# Redesigning an antibody Fv against a luciferase domain-containing protein

The target is a luciferase domain-containing protein from Nonomuraea jiangxiensis.

Target sequence: MGRVTRRHPAVREPAFPYAAQAIDSLRSWPALAPAHHDNGVVFTAEDREIVRFNGRGTAHLHLTRPVLDRLMDVLAKSVHLGLATEPGWVVISLEDSMDLHALLALVSVAIKANAEPPAEETVTDGMTSRG

Starting Fv, heavy chain (HC) and light chain (LC), each numbered sequentially: VH: EVQLVESGGGLMRPGGSLKLSCAASGFDFEFSSMSWVRQTPEKRLEWVAYIRFFNGETYYADTEKGRFTISRDNAKNTLYLQLSSLKIEDTAMYYCVRSEVIPGLGDYWGQGTSVTVSS VL: DIKMTQSPSSMYASLGERVTFTCKASQDIGSVLSWFQQRPGKSPKTLIYRADRLDDGVPSRFSGSGSGQDYSLTISSLEYEDMGVYFCLQNDLTRWTFGGGTKLELK

Modelled complex:
């Protein structure tokens, strides 16, 4: 504690650099609006929470249950997952550049997933085949 | 099984235009990001363009910006690359590449379509 | 703006040999690196992602290692079907940079 990094005197090193980079990037996305919480920032799309940052190195992403079920195997191959406490949400530990890139791609998925009304018509597409 | 079939290549003169297509099957095309990558006669691989599944956001290699247009038709499971103002240096095998939602995982490459630009 | 340099550009090896390919990035890429194989007359196929993770269906004789700027791909015992060109790739959401490739030829 108290060490000073040389060579770039105007630069501050964030405690969680990949989370900071994610927040900086997401600020420029026109589909997202930032909202401050007690301990971090939440990005919303059309009044739905998409991704939460809590001042730590993790992102809490709202993929919704159906999308998460489709993506779980890909997520397990590609990111450092943390414990999730809410259905349809996933926690991603932003420990390296791959986690950051994966998160930004997944925010796009989450925006699309949350734009569709939950009770949309699936009845006409649901063939009555027995499982 | 994942399949990507490119078409539309051919012999062109400099300044010409060509539209490449990539027919996709065996995976969730709407939920996939797609790229075009080319391989020069010298066997170098060069990324050309990328299109995200969401809203069709597009990204281009610096040298190709403005001359090429990547697009997709999710109803037809087809990826496109419009080549314009062709140069001899655009001579290459053009590959359609499916990325998982997250780039760099399990990428699938088509068989390629050849574009030759000569005078 | 990241440059990927592969060396050597070609190499000769005998069946059963241990073969190692190298790839150097112009800056730290945080292990965001993939290896691809292109057999003669075929399209490229992914072998390794995230520097050291085998893609599905890739034989266990392939392994990847490295961090920061220096990465390698190893074939523990060369088989005839391994002949071809090996490429490394760094990518992020908006830019892909390939190495120049290493051609593996039978001695």

All structures and binding outcomes here are computed predictions, untested by experiment.

## CDR-H2 and the surrounding loops

Design 1 combines HC F54->N, HC E100->F, LC I29->R and LC R50->L. The predicted consequence is weaker binding than the baseline, which is the starting Fv. LC R50, in CDR-L2, hydrogen-bonds to the target's S78 backbone and forms salt bridges with its D96 and D99, neither of which leucine can do. That loss may matter, but the variant has no reliable pose to check.

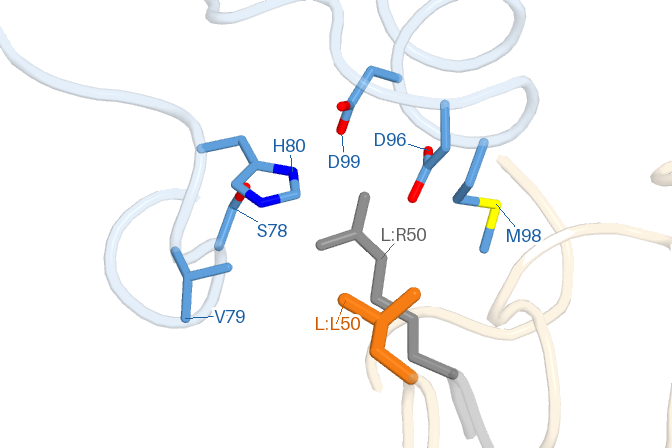
LC R50->L near target S78, D96, M98 and D99, with the old side chain gray, the new one orange and target residues blue. Throughout, dashed lines are the polar contacts of just the one model drawn; the discussion ignores those that don't recur across predictions.

Design 2 makes HC F54->Y, HC I102->Q and LC Y49->L. According to the prediction, it binds worse than the baseline. HC I102, in CDR-H3, rests against target V74, S78 and A102, a mostly nonpolar patch that may suit glutamine poorly. The pose is uncertain, so the cause stays open.

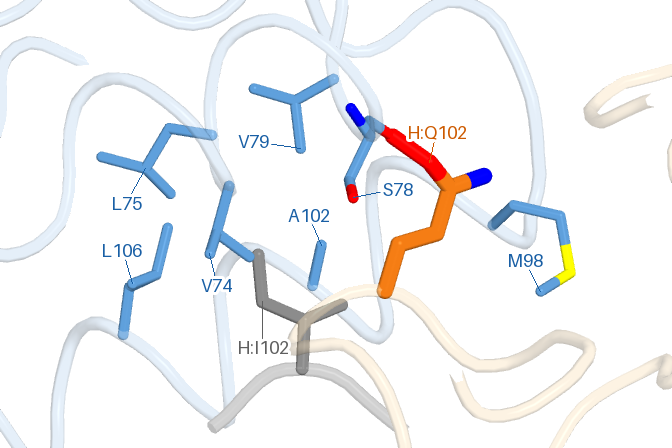
HC I102->Q beside target V74, S78 and A102.

Design 3 carries HC F54->D alone. Its predicted affinity improves, and it becomes the baseline. The CDR-H2 phenylalanine lay against target K112, whereas aspartate contacts target S108 and hydrogen-bonds to it. A small acidic group plausibly suits this spot, between a hydroxyl and a lysine, better than an aromatic ring.

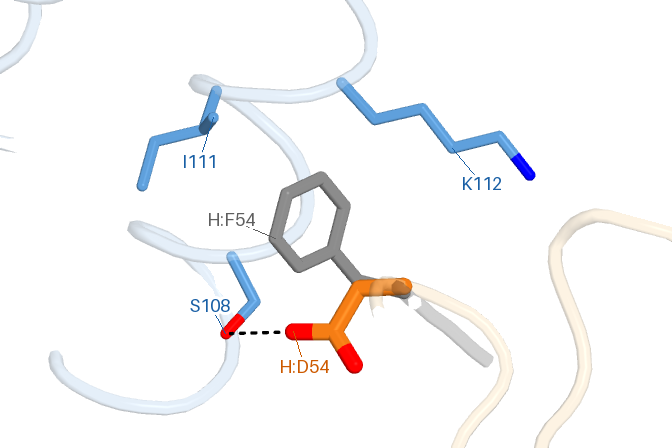
HC F54->D near target S108 and K112.

## CDR-H1 and the target's helical face

Design 4 brings together HC D28->Y, HC F53->D, HC I102->V and LC R50->V. The set is likely very detrimental to binding, and it yields no dependable pose. In the baseline, HC F53 leans on target V109, while LC R50 holds the target's S78 backbone and M98. Aspartate is a poor partner for valine, and valine's side chain cannot donate a hydrogen bond, so either change could contribute.

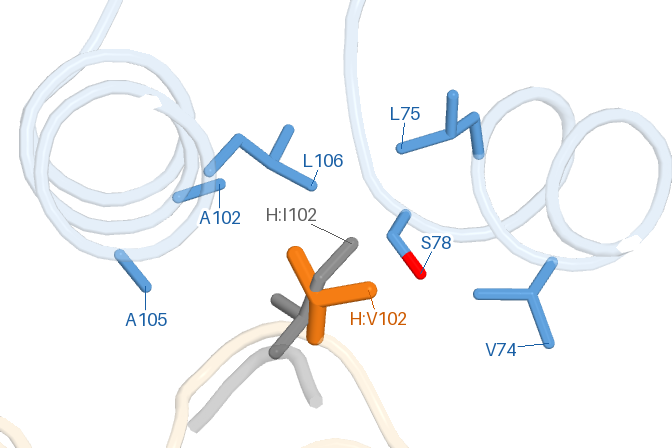
HC I102->V among target V74, S78, A102 and L106.

Design 5 swaps in HC F31->L, which is expected to leave the Fv about as good a binder. The CDR-H1 phenylalanine packs against target R70 and V109, while leucine only grazes R70. The ring therefore seems dispensable here. The baseline stays.

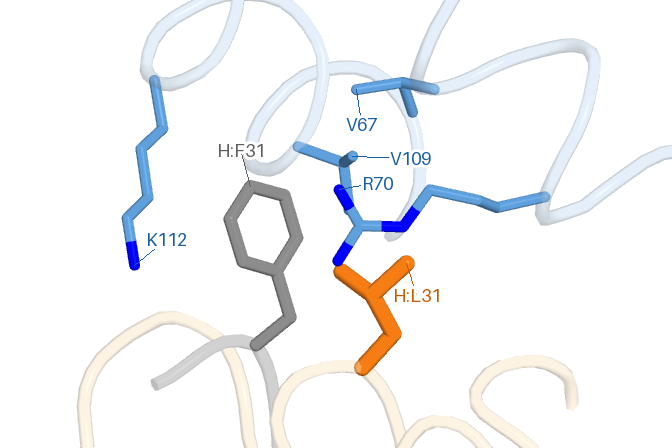
HC F31->L near target V67, R70 and V109.

Design 6 makes HC D28->T, HC F53->R, HC I102->T and LC R50->G. The predicted consequence is much weaker binding. No pose is trustworthy, but arginine at HC 53 would replace the ring on target V109 with a positive charge near target K112. Glycine also removes the whole LC R50 side chain.

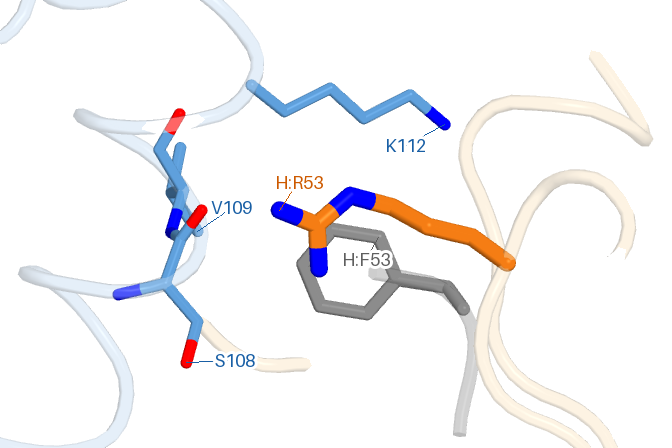
HC F53->R, laid onto the earlier design's pose, near target S108, V109 and K112.

## CDR-H3 and the light chain

Design 7 combines HC I102->L, LC V32->E, LC R50->V and LC D56->S. The model has it binding worse than the baseline, without a settled pose. LC V32 has no steady contact and LC D56 only brushes target K77. Likelier causes are the loss of LC R50 or the altered branching at HC 102, against target S78 and A102.

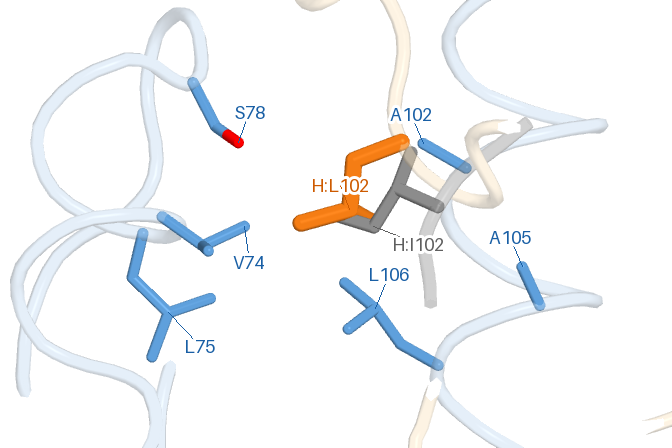
HC I102->L beside target S78, A102 and L106.

Design 8 carries HC D28->W, HC I102->Y, HC L105->Q and LC V32->N. Its predicted affinity declines sharply. Of the old residues, only HC I102 packs firmly on the target, and tyrosine may be too large for its place by target S78 and A102. With the pose unresolved, crowding remains a guess.

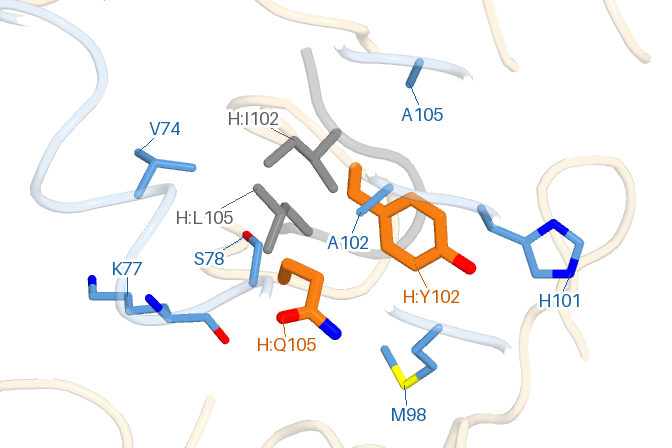
HC I102->Y and HC L105->Q near target V74, S78 and A102.

Design 9 makes HC F31->E, LC G30->M and LC R50->Y. Together they are likely to harm binding severely, and the model cannot place the variant reliably. Glutamate puts a charge where HC F31 meets target V109 and R70, and tyrosine may not reproduce the bond from LC R50 to the target's S78 backbone.

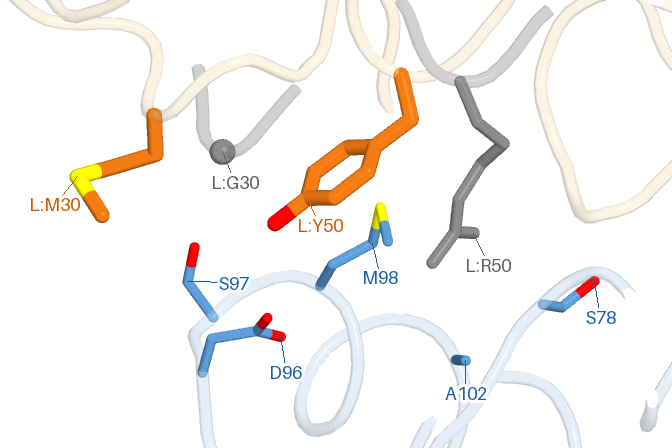
LC R50->Y and LC G30->M, laid onto the earlier design's pose, near target S78, S97 and M98.

Design 10 swaps in LC G30->L, which is predicted to leave binding about the same. The CDR-L1 glycine skims target S97, and leucine reaches S97, M98 and H101 just as lightly. Elsewhere, HC D28 gains packing on target R70 and HC F31 on target V67. There seems to be room at LC 30, but bulk alone earns nothing, and the change is dropped.

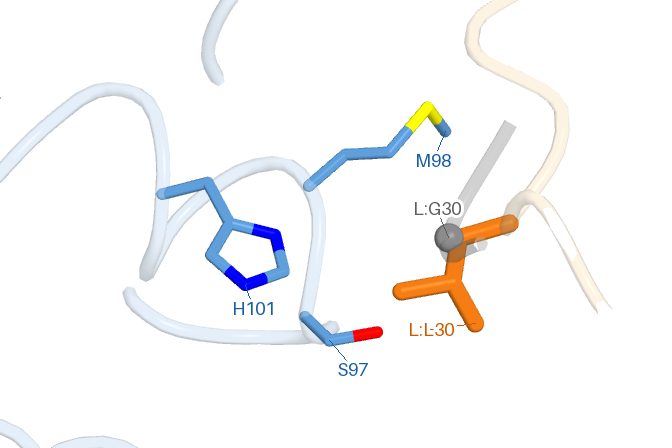
LC G30->L beside target S97, M98 and H101.

## Contacts across both chains

Design 11 combines HC R52->Q, HC L105->I, LC G30->R and LC R53->S. The computed consequence is greatly weakened binding, with an uncertain pose. HC R52 only grazes target S108, but LC R53 hydrogen-bonds to the target's K77 backbone, probably beyond serine's reach. Arginine at LC 30 may also sit poorly beside target H101.

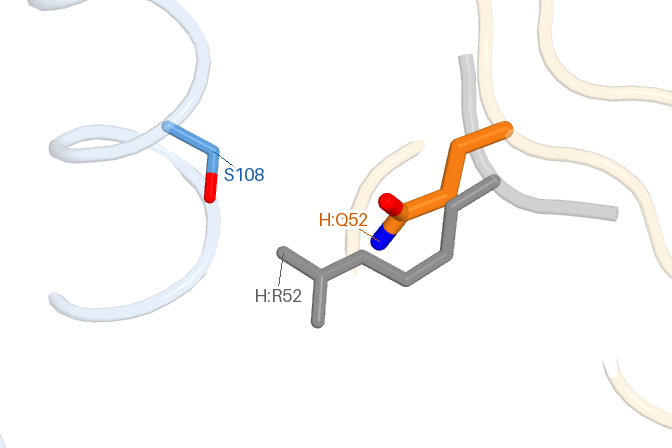
HC R52->Q, laid onto the earlier design's pose, near target S108.

Design 12 makes HC E30->D, HC I102->V and LC D92->L. According to the prediction, it binds better, and all three changes enter the baseline. Isoleucine packed on target S78 and A102, and the smaller valine also reaches target V74 and L106. HC L105 and LC R50 gain packing on target S78, while HC D54 loses its packing on target S108.

HC 30 and LC 92 make no steady contact before or after, so a closer fit of CDR-H3 is a plausible, though unisolated, explanation. Valine also appeared in design 4, whose decline may thus stem from its other changes.

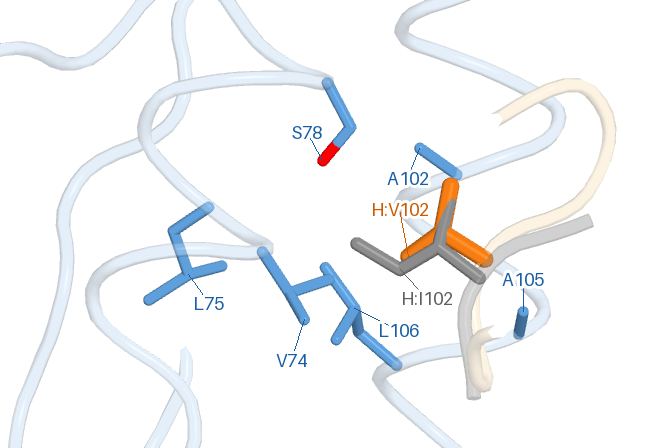
HC I102->V against target V74, S78, A102 and L106.

Design 13 carries HC F31->L, LC G30->L, LC V32->I and LC R53->L. Its modelled affinity falls steeply, and no reliable pose emerges. The first two changes were each neutral on an earlier baseline. That points tentatively to the lost bond from LC R53 to the target's K77 backbone, or to added bulk at LC 32 near target M98.

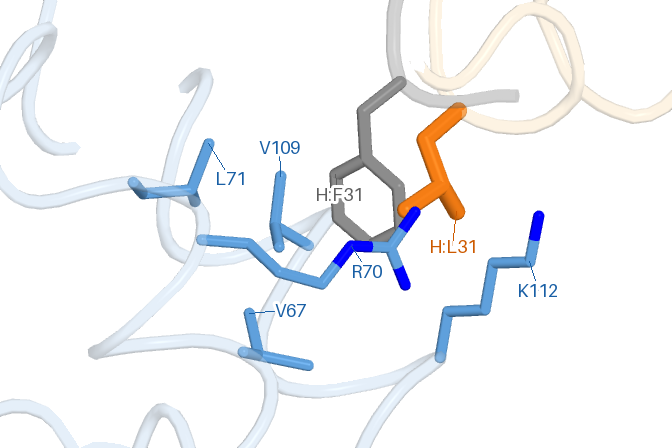
HC F31->L, laid onto the earlier design's pose, near target V67, R70 and L71.

Design 14 combines HC F31->L, HC S33->N, HC R52->S and LC G30->E. The set is likely highly beneficial for binding, and it becomes the baseline. Where glycine only brushed the target, LC E30 hydrogen-bonds to target S97 and H101. HC L31 keeps target R70 and L71 but releases V67. HC S52 gives up arginine's hydrogen bond to target S108, and HC 33 still has no steady contact.

Elsewhere, HC D30 gains a salt bridge with target R70, HC F53 meets target K112, and HC P103 meets target H101. The glutamate's bonds are an attractive explanation, since leucine there was neutral, but none of the changes is tested alone on this background.

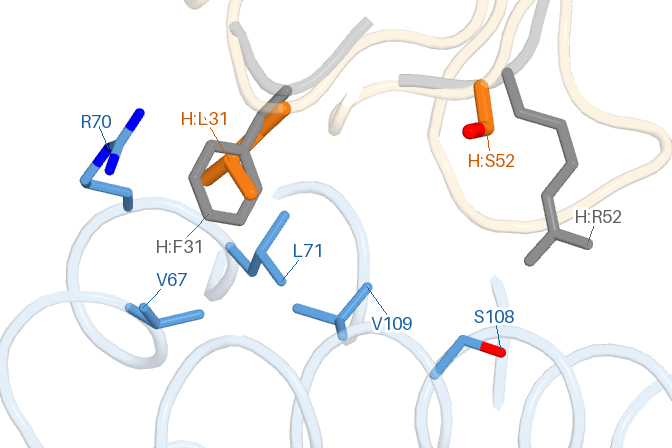
HC F31->L and HC R52->S near target R70, L71 and S108.

Design 15 swaps in HC D30->T, HC L105->I, LC E30->V and LC R50->H, which is expected to leave a far weaker binder. Its pose is doubtful. Threonine cannot keep the salt bridge to target R70, valine cannot hydrogen-bond to target S97 and H101, and histidine may fall short of the target's S78 backbone.

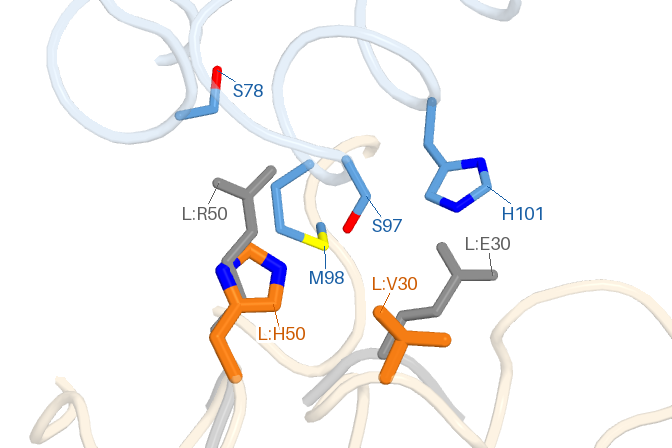
LC R50->H and LC E30->V, laid onto the earlier design's pose, near target S78, S97, M98 and H101.

Design 16 makes HC L31->F, HC V101->L, HC V102->I and LC E30->G. The predicted consequence is much weaker binding. Glycine loses the bonds to target S97 and H101, and HC I102 keeps target A102 and L106 but leaves V74 and S78. HC L105 and LC R50 also lose their hold on target S78.

HC L101 meets target L71 and V109 as valine did. HC F31 regains target V67 and HC E100 gains a salt bridge with target K77, apparently without compensating. The larger CDR-H3 residues may prop the loop away from S78.

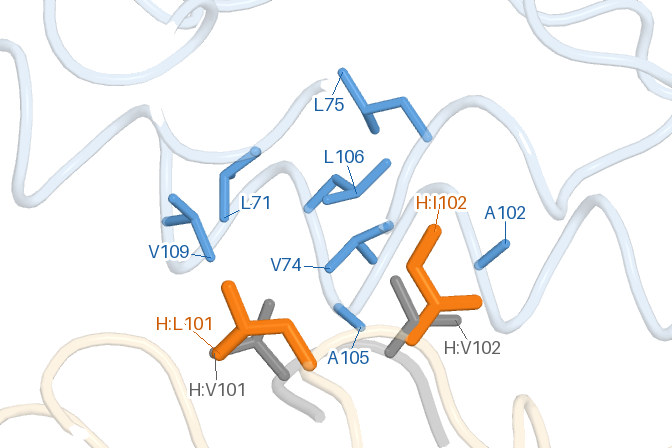
HC V102->I and HC V101->L among target L71, V74, A102, L106 and V109.

## What the target wants

Design 14 is the best overall, with a confidently modelled interface and far stronger predicted binding than the start. It carries HC E30->D, F31->L, S33->N, R52->S, F54->D and I102->V, with LC G30->E and D92->L.

Its sequence: VH: EVQLVESGGGLMRPGGSLKLSCAASGFDFDLSNMSWVRQTPEKRLEWVAYISFDNGETYYADTEKGRFTISRDNAKNTLYLQLSSLKIEDTAMYYCVRSEVVPGLGDYWGQGTSVTVSS VL: DIKMTQSPSSMYASLGERVTFTCKASQDIESVLSWFQQRPGKSPKTLIYRADRLDDGVPSRFSGSGSGQDYSLTISSLEYEDMGVYFCLQNLLTRWTFGGGTKLELK

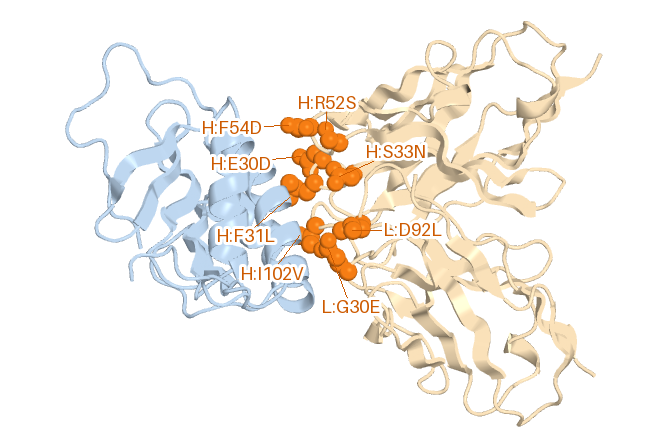
The whole final complex, with the target pale blue, the binder pale orange and side chains that differ from the start as orange spheres.

The predictions favor compact nonpolar side chains at the center of this helical site: HC V101 on target L71 and V109, and HC V102 on target V74, S78, A102 and L106. Around them, HC L31 meets target R70 and L71, HC F53 covers target S108, V109 and K112, and HC P103 and LC L92 rest on target H101.

At the edges they favor acidic residues: HC D28 and D30 paired with target R70, HC D54 beside target K112, and LC E30 bonded to target S97 and H101. Only HC D54 shows a predicted gain as a single change.

The predictions also favor keeping arginine at LC 50 and 53, to reach the target's S78 and K77 backbones. They argue against replacing these, putting a charge at HC 53, or using larger or polar residues at HC 102. Every design that does so fares worse than its baseline, though always with other changes present.